# Designing a minibinder against nucleoid-associated protein KC474_06895

The target is nucleoid-associated protein KC474_06895, from unclassified Cyanobacteriota.

Target sequence: MGFDMQKMLKQAQQMQEQLNSVQEQLGTEEVTGSAGGGAVTVTCDGRGEVKGVKIQPDAAQDVEALEDLVLMAIRDAHTKANQLAQQKMAGVTQGLNIPGLPF

Starting binder sequence: SSEEEEELLRKLLTIIINILVIVLLNINKSKKPDSLDEKTLEYLFHKVHKIVIEIVREFFKDEDIDEKELNKIVEELTKEEIEKVAASQ

A model of the two together, with the target as the first chain:
Amino acid sequence: MGFDMQKMLKQAQQMQEQLNSVQEQLGTEEVTGSAGGGAVTVTCDGRGEVKGVKIQPDAAQDVEALEDLVLMAIRDAHTKANQLAQQKMAGVTQGLNIPGLPF
Amino acid sequence: SSEEEEELLRKLLTIIINILVIVLLNINKSKKPDSLDEKTLEYLFHKVHKIVIEIVREFFKDEDIDEKELNKIVEELTKEEIEKVAASQ
Repeated sequence: MGFDMQKMLKQAQQMQEQLNSVQEQLGTEEVTGSAGGGAVTVTCDGRGEVKGVKIQPDAAQDVEALEDLVLMAIRDAHTKANQLAQQKMAGVTQGLNIPGLPF
Repeated sequence: SSEEEEELLRKLLTIIINILVIVLLNINKSKKPDSLDEKTLEYLFHKVHKIVIEIVREFFKDEDIDEKELNKIVEELTKEEIEKVAASQ
């Protein structure tokens, strides 16, 4: 047999442990999204949970415009959280050398 | 023994499927907020099943494989792992 299934099992188990560690790291690492040139900034963790919102006083003059800026900042923060998650997940799967994996 | 080899294969596939489900969920989460609706579950099942079958074919490309039995095992494990992950959400 050209491969060792028990060795592959051990490698997969190590990858699973690394995955668990990445999921914990995503809960503690933070990213910041913004809108309106910094008029609204949103901080969330790597899972996309919002942790804070900061609004510049000048942005609070028009509630409908502010609502749009908050949505945009949240979406920007979520995009960055996903990029962080993808980078960490890529590191986990690159360490697993199983033939046929797409990544 | 053949029974021991099947047990090892099932353990290995269970881990690989679990990893793939979690990774794909994290990728989809960025496009849609935290959702395990029916469309997401169908996507996960088909995507994971396809990837796992290709992995197994690569592992055993020089061996005689019962394709029907392989598909049955992969389907069973994929369904089980998706249900397990959905229950922990």

All structures and binding outcomes described here come from computation, and none has been measured.

## 1. E5K/L8K/E58K/F59K

In the binder's first helix, Leu8 rests on target Met5 and Gln6; in its second, Phe59 meets target Met8 and Ile98. What happens when they and two peripheral glutamates become lysine?

The predicted effect is neutral, so the starting design remains the parent. Lys8 keeps target Met5, and Lys59 lies against target Phe3 and Met8. Lysine's long carbon chain may partly replace the hydrophobic side chains.

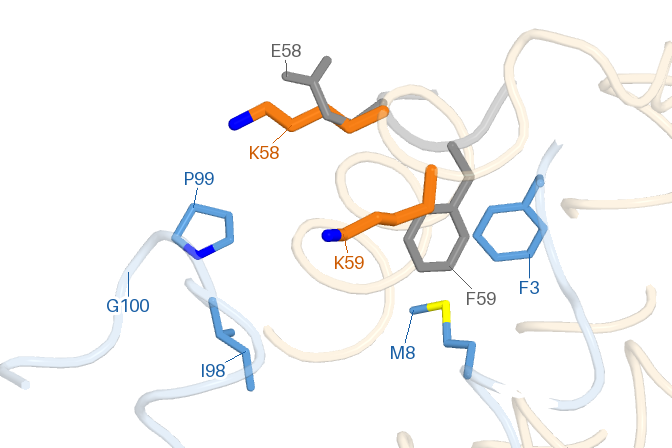
F59K and E58K, with old side chains in gray and new ones in orange, near target Phe3, Met8, Ile98 and Pro99 in blue. In every panel, a dashed line is a polar contact in that particular model; the discussion ignores those that don't recur across predictions.

## 2. I16V/I55F/F60R

Binder Ile16, in helix 1, has no steady partner; Ile55, in helix 2, touches target Leu101; and loop residue Phe60 covers target Phe3 and Met5. Does replacing them matter?

The set is predicted to be harmless, and the parent stays. Phe55 adds target Met8, while Arg60 only grazes target Met5, so gain and loss may cancel.

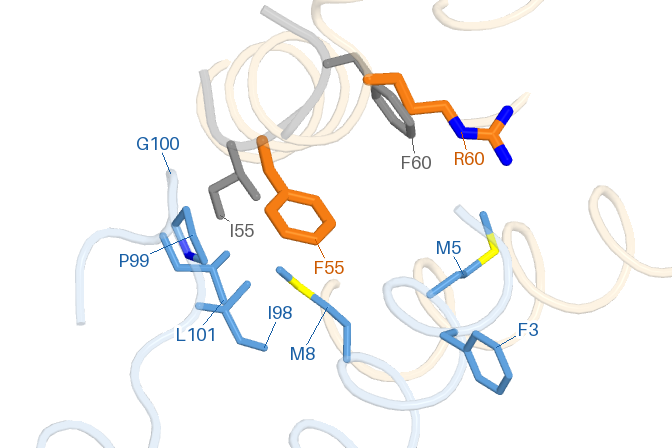
I55F and F60R near target Phe3, Met5, Met8 and Leu101.

## 3. K11P/I15L/F59L/F60E

Along binder helix 1, Lys11 touches target Leu9, and Ile15 meets target Ala12, Gln13 and Gln16. What if both change, along with the binder's Phe59 and Phe60?

This variant is expected to be a far weaker binder. Leu15 keeps its partners, but Pro11 and Glu60 lose theirs, and Leu59 touches only target Phe3. Proline may distort the helix, compounding the loss of two aromatic rings.

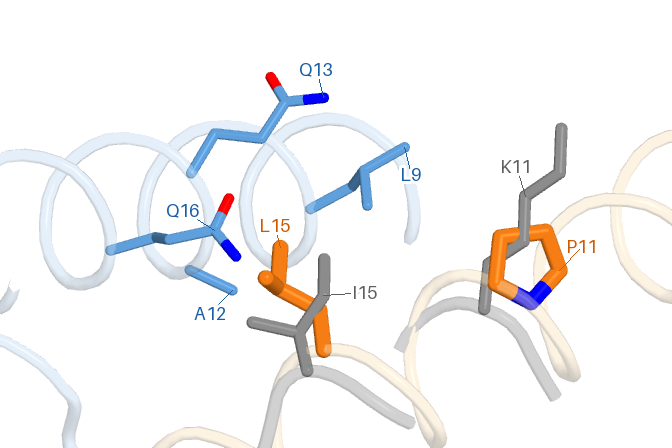
I15L and K11P beside target Leu9, Ala12, Gln13 and Gln16.

## 4. I19D/S30T/I55W

Binder Ile19 sits midway along helix 1 against target Met15, Gln16 and Leu19. How does aspartate fare there, with substitutions at the binder's unengaged Ser30 and at Ile55, beside target Leu101?

The predicted effect is negative. The binder shifts: Asp19 hydrogen-bonds to target Gln16, Thr30 meets target Arg47, and Trp55 lies along the target helix from Met8 to Met15. A charge probably suits the hydrophobic patch poorly, though tryptophan's bulk could also contribute.

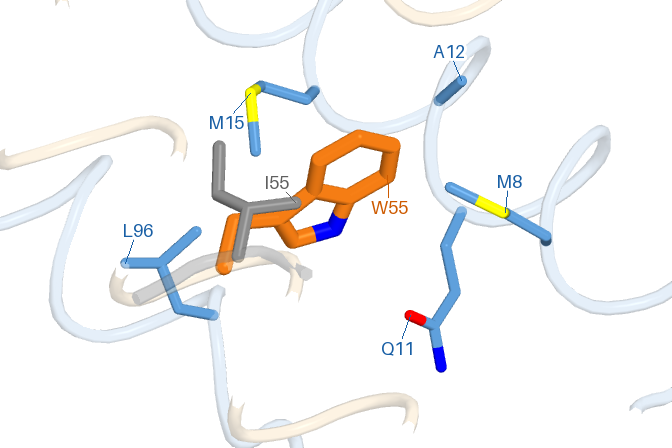
I55W near target Met8, Gln11, Ala12 and Met15, with the old binder laid onto the new pose.

## 5. N18G/N26F/K29E

On binder helix 1, Asn18 hydrogen-bonds to target Gln16, Asn26 touches target Met89, and Lys29 bonds to the backbone of target Arg47. How much depends on them?

Predicted binding is about unchanged, and the parent is kept. Both hydrogen bonds disappear, while Phe26 spreads over target Leu26, Ala85 and Met89, possibly compensating with hydrophobic contact.

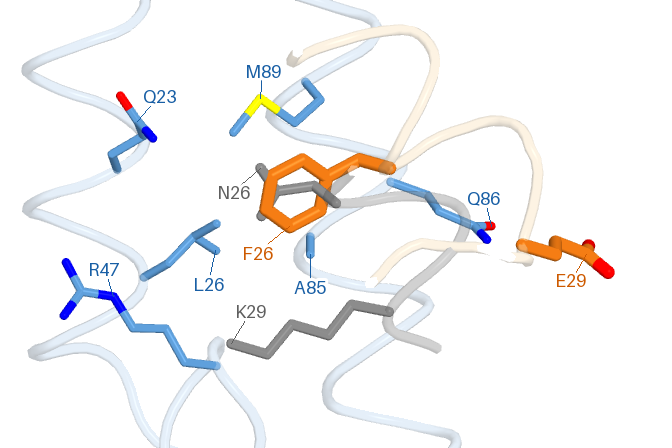
N26F and K29E near target Leu26, Arg47, Ala85 and Met89.

## 6. N26Q/E58K/T78V

What if binder Asn26, against target Met89, grows by one carbon? Also replaced are binder Glu58, which brushes target Pro99, and Thr78, without a partner in helix 3.

The combination is predicted to be helpful and becomes the parent. Gln26 hydrogen-bonds to target Asn82 and lies against target Ala85 and Met89, while binder Ser30 gains a bond to target Gln86. Neither Lys58 nor Val78 makes steady contact, so glutamine's reach is the likeliest explanation, although it is not tested alone.

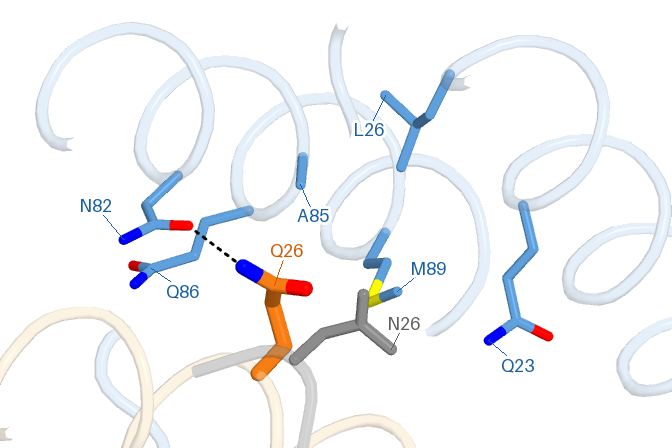
N26Q among target Asn82, Ala85, Gln86 and Met89.

## 7. L8Y/K29W/K58Q

Binder Leu8 touches target Met5 and Gln6, Lys29 bonds to the backbone of target Arg47, and Lys58 is free. How does a variant with rings toward both ends of helix 1 fare?

Weaker binding is expected. Tyr8 adds target Leu9 and a bond to target Gln6, but Trp29 trades its bond for contact with target Pro102. Binder Ser30 also loses target Gln86, suggesting that disruption at this end outweighs the gains.

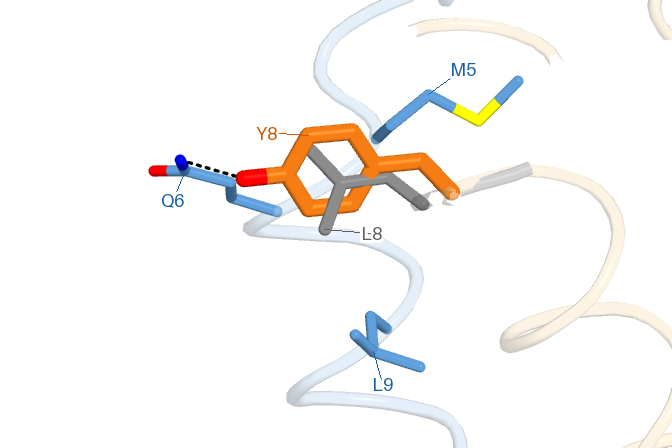
L8Y beside target Met5, Gln6 and Leu9.

## 8. L8T/L9F/K11I/I19N

The binder's Leu8, Leu9 and Lys11 together cover the target's Met5, Gln6 and Leu9. What follows from replacing them along with binder Ile19, which faces target Met15 and Leu19?

The predicted effect is strongly negative. No reliable placement emerges, so new contacts cannot be read. Losing a hydrophobic side chain at position 19 is one plausible cause among four substitutions.

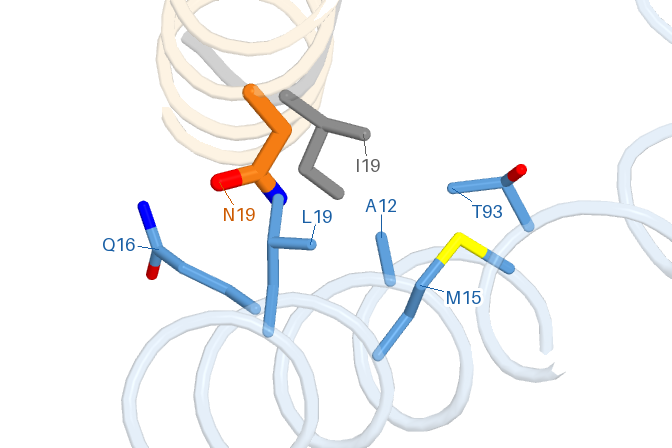
I19N near target Met15, Gln16 and Leu19, with the variant laid onto the parent's pose.

## 9. K11D/I15F/L24F/I27F

In binder helix 1, Lys11 meets target Leu9, Ile15 the patch around target Ala12, and Leu24 and Ile27 the target's tail, Leu101 to Phe103. What do an aspartate and three phenylalanines do here?

They are predicted to be very harmful. Asp11 and Phe15 touch target Leu9, Phe24 moves to target Pro102, and Phe27 to target Gln86. Binder Ile19, Ile22 and Ser30 all lose contacts, perhaps because the rings keep the helix from seating closely.

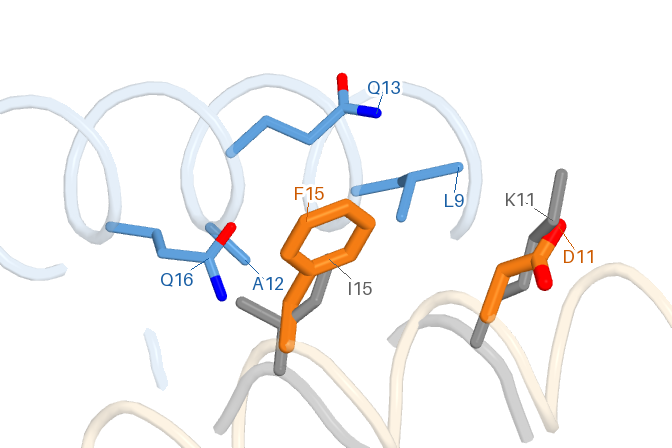
I15F and K11D beside target Leu9, Ala12, Gln13 and Gln16.

## 10. L24E/S30V/K47R

Binder Leu24 rests on target Leu101, Ser30 touches target Asn82 and bonds to target Gln86, and Lys47, in helix 2, skims target Gly100. What comes of changing all three?

The result is expected to be a weaker binder. Arg47 bonds to the backbone of target Gly100, but Val30 lacks serine's bonding hydroxyl and Glu24 hardly reaches the target's hydrophobic tail. Either loss could be responsible.

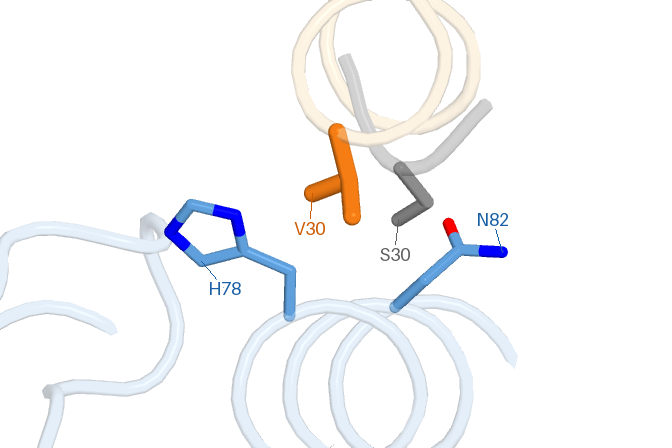
S30V near target His78 and Asn82, with the old binder laid onto the new pose.

## 11. L13V/I16L/I27K/K47R

Binder Leu13 and Ile16, in helix 1, have no steady partners, Ile27 lies on target Pro102 and Phe103, and Lys47 is near target Gly100. Does this set alter the fit?

Its predicted effect is positive, making this variant the new parent. Leu16 reaches target Leu101, while Lys27 and Arg47 make only glancing contact and Val13 none. Binder Ile19, Leu20 and Ile22 gain target Ala12, Pro102 and Gln23, respectively. Leucine's different branching may improve the packing, but no substitution is isolated.

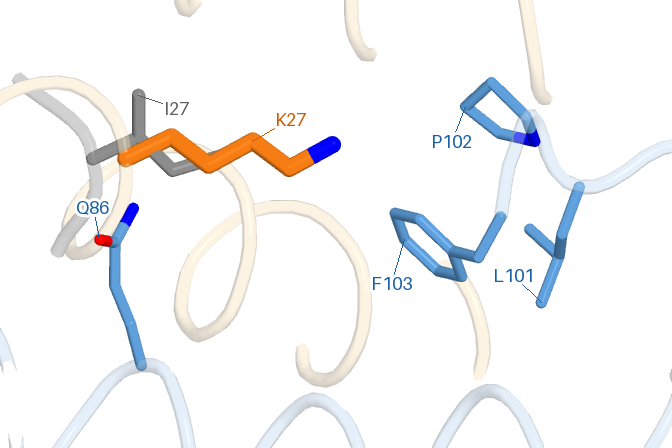
I27K near target Gln86, Pro102 and Phe103.

## 12. Q26K/P33K/D34F/R47K

Binder Gln26 bonds to target Asn82, whereas loop residues Pro33 and Asp34, and Arg47 in helix 2, only brush the target. What is the effect of replacing them?

Predicted binding is much weaker. Lys26 still lies on target Ala85 and Met89 but forms no hydrogen bond, and Lys33 approaches target Arg75. The missing bond and repulsion between positive charges probably both count.

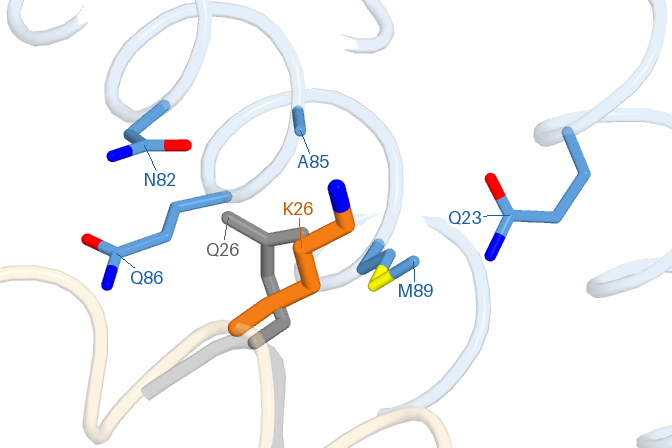
Q26K among target Asn82, Ala85 and Met89.

## 13. E5M/L8Q/L16F/Q26S

Along binder helix 1, Glu5 touches target Met1, Leu8 target Gln6, and Leu16 target Leu101, while Gln26 bonds to target Asn82. How does the interface respond when all four change?

The substitutions are predicted to be very harmful. In a shifted pose, Phe16 adds target Ala12 and Ile98, and Ser26 keeps only target Met89. Serine seems too short for the bond, and the ring may displace binder Leu20, which loses target Phe103.

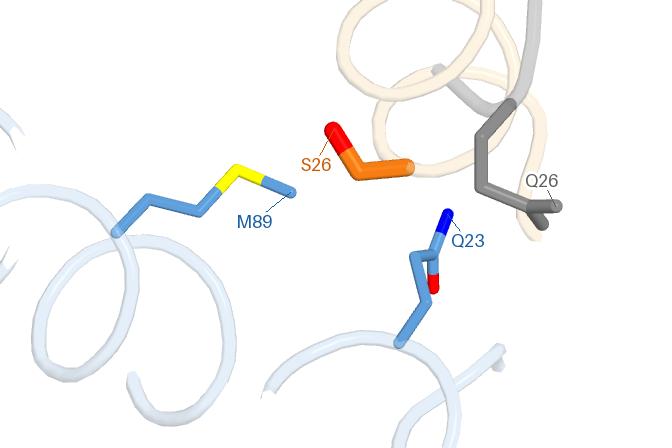
Q26S near target Gln23 and Met89, with the old binder laid onto the new pose.

## 14. L16Y/K29E/R47P

Binder Leu16 meets target Leu101, Lys29 bonds through its backbone to target Asn82, and Arg47 grazes target Pro102. What do tyrosine, glutamate and proline bring?

The predicted effect is negative. Glu29 bonds to target Asn82, but Tyr16 turns to target Met8, Ala12 and Ile98, and binder Leu20 loses target Pro102 and Phe103. Again a ring at 16 may crowd the tail away, though proline could also disturb helix 2.

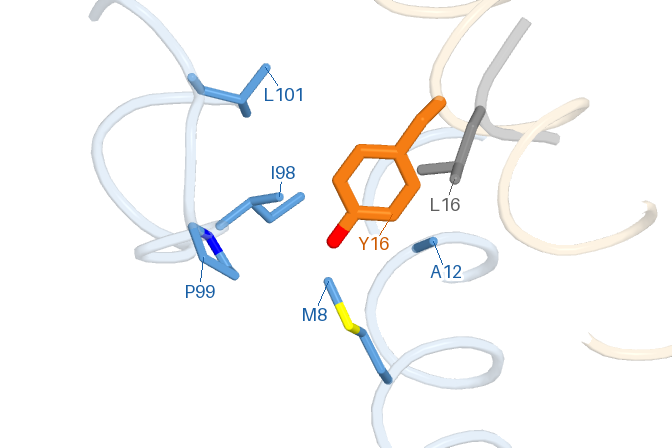
L16Y among target Met8, Ala12, Ile98 and Leu101.

## 15. E5K/L8Q/I15V/F60Y

Binder Glu5, Leu8 and Phe60 contact the target's first few residues, and Ile15 sits on target Ala12, Gln13 and Gln16. How sensitive are these positions?

These changes are predicted to be harmless, though they are not carried forward. Val15 keeps the same partners, and Tyr60 still covers target Phe3 and Met5, probably because both resemble the residues they replace.

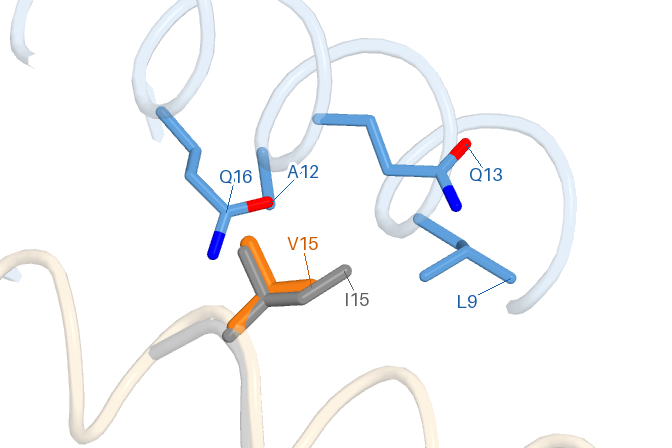
I15V beside target Ala12, Gln13 and Gln16.

## 16. E7A/N18R/A86V

Binder Asn18 bonds to target Gln16, while Glu7 in helix 1 and Ala86 in helix 3 lack partners. Does exchanging them make a difference?

Little changes in predicted binding, and the parent stays. Arg18 only skims target Gln16. Together with variant 5, this suggests that the hydrogen bond is dispensable.

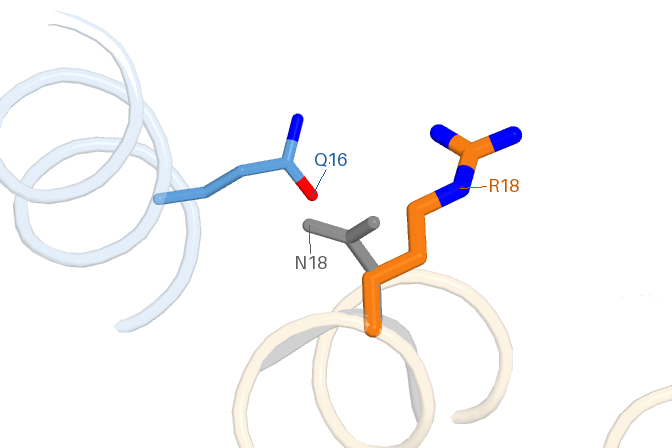
N18R beside target Gln16.

## 17. L12E/I19L/S30Y

In binder helix 1, Leu12 lies on target Met8 and Leu9, Ile19 now bridges the target's first helix and its Phe103, and Ser30 bonds to target Gln86. What happens when they are replaced together?

A far weaker binder is expected, with no dependable pose. Glutamate facing two hydrophobic residues is a likely cause, but the effects of Leu19 and Tyr30 cannot be separated from it.

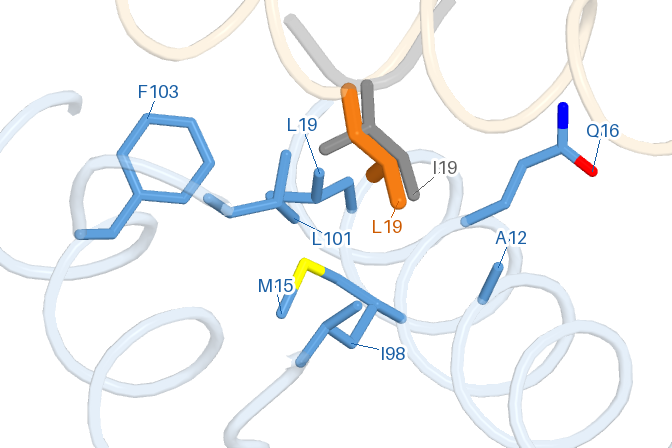
I19L near target Met15, Leu19 and Phe103, with the variant laid onto the parent's pose.

## 18. E5H/L16F/L20M/S30N

Binder Leu16 and Leu20 hold the target's tail from helix 1, flanked by Glu5 on target Met1 and Ser30 on target Gln86. How do these four replacements fare?

Their predicted effect is strongly negative. Asn30 keeps the hydrogen bond, and Phe16 adds target Met8, Ala12 and Ile98. However, Met20 loses target Leu101, and binder Val23 and Phe60 also lose contacts. As in variants 13 and 14, bulk at 16 may loosen packing elsewhere.

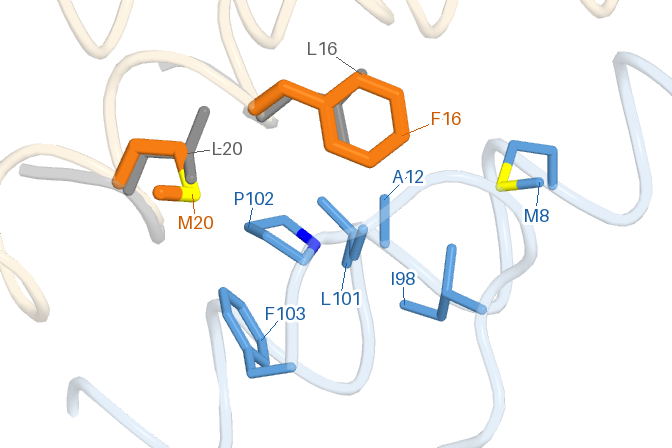
L16F and L20M near target Met8, Ala12, Leu101 and Phe103.

## 19. L12N/I19F/L20M/I55L

Binder Leu12 and Ile19 lie along the target's first helix, while Leu20 and Ile55 both touch target Leu101. What follows from changing both surfaces?

The set is predicted to be very harmful, and the binder's placement is too uncertain to show contacts. As in variant 17, a polar residue at 12 accompanies a reshaped side chain at 19, and either could spoil the hydrophobic fit.

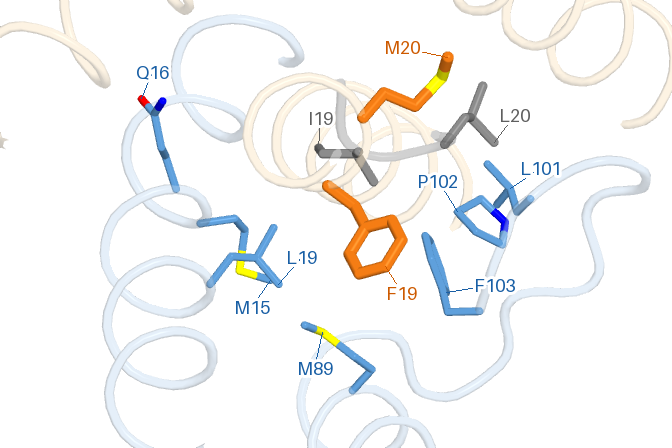
I19F and L20M near target Met15, Leu19, Leu101 and Phe103, with the variant laid onto the parent's pose.

## The final design and what the target wants

The best design is variant 11, which carries L13V/I16L/N26Q/I27K/K47R/E58K/T78V. It is expected to be a far stronger binder than the start, and its interface is modelled with confidence.

Final binder sequence: SSEEEEELLRKLVTILINILVIVLLQKNKSKKPDSLDEKTLEYLFHRVHKIVIEIVRKFFKDEDIDEKELNKIVEELVKEEIEKVAASQ

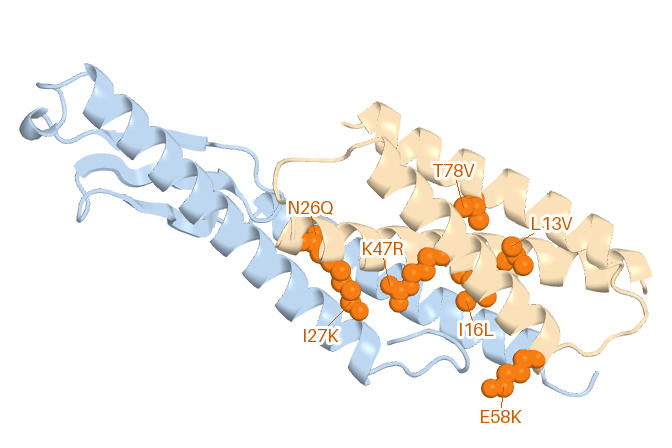
The final complex, with the target in pale blue, the binder in pale orange and side chains that differ from the start as orange spheres.

Because substitutions always come in groups, preferences at single positions are inferences. The predictions favor a hydrophobic stripe on binder helix 1: leucine at 12, isoleucine or valine at 15, and isoleucine at 19, facing the target helix from Met8 to Leu19. Leucines at binder positions 16 and 20 hold the target's tail, helped by binder Ile51 and Ile55. Glutamine at 26 and serine at 30 supply hydrogen bonds to target Asn82 and Gln86. Binder positions 5, 8, 18, 59 and 60 tolerate some variety.

The predictions disfavor variants with polar residues at binder positions 12 or 19, rings at 16, lysine or serine at 26, or replacements for Lys11 or Ser30. Added bulk tends to fare poorly when its new contacts come at the expense of its neighbours' packing.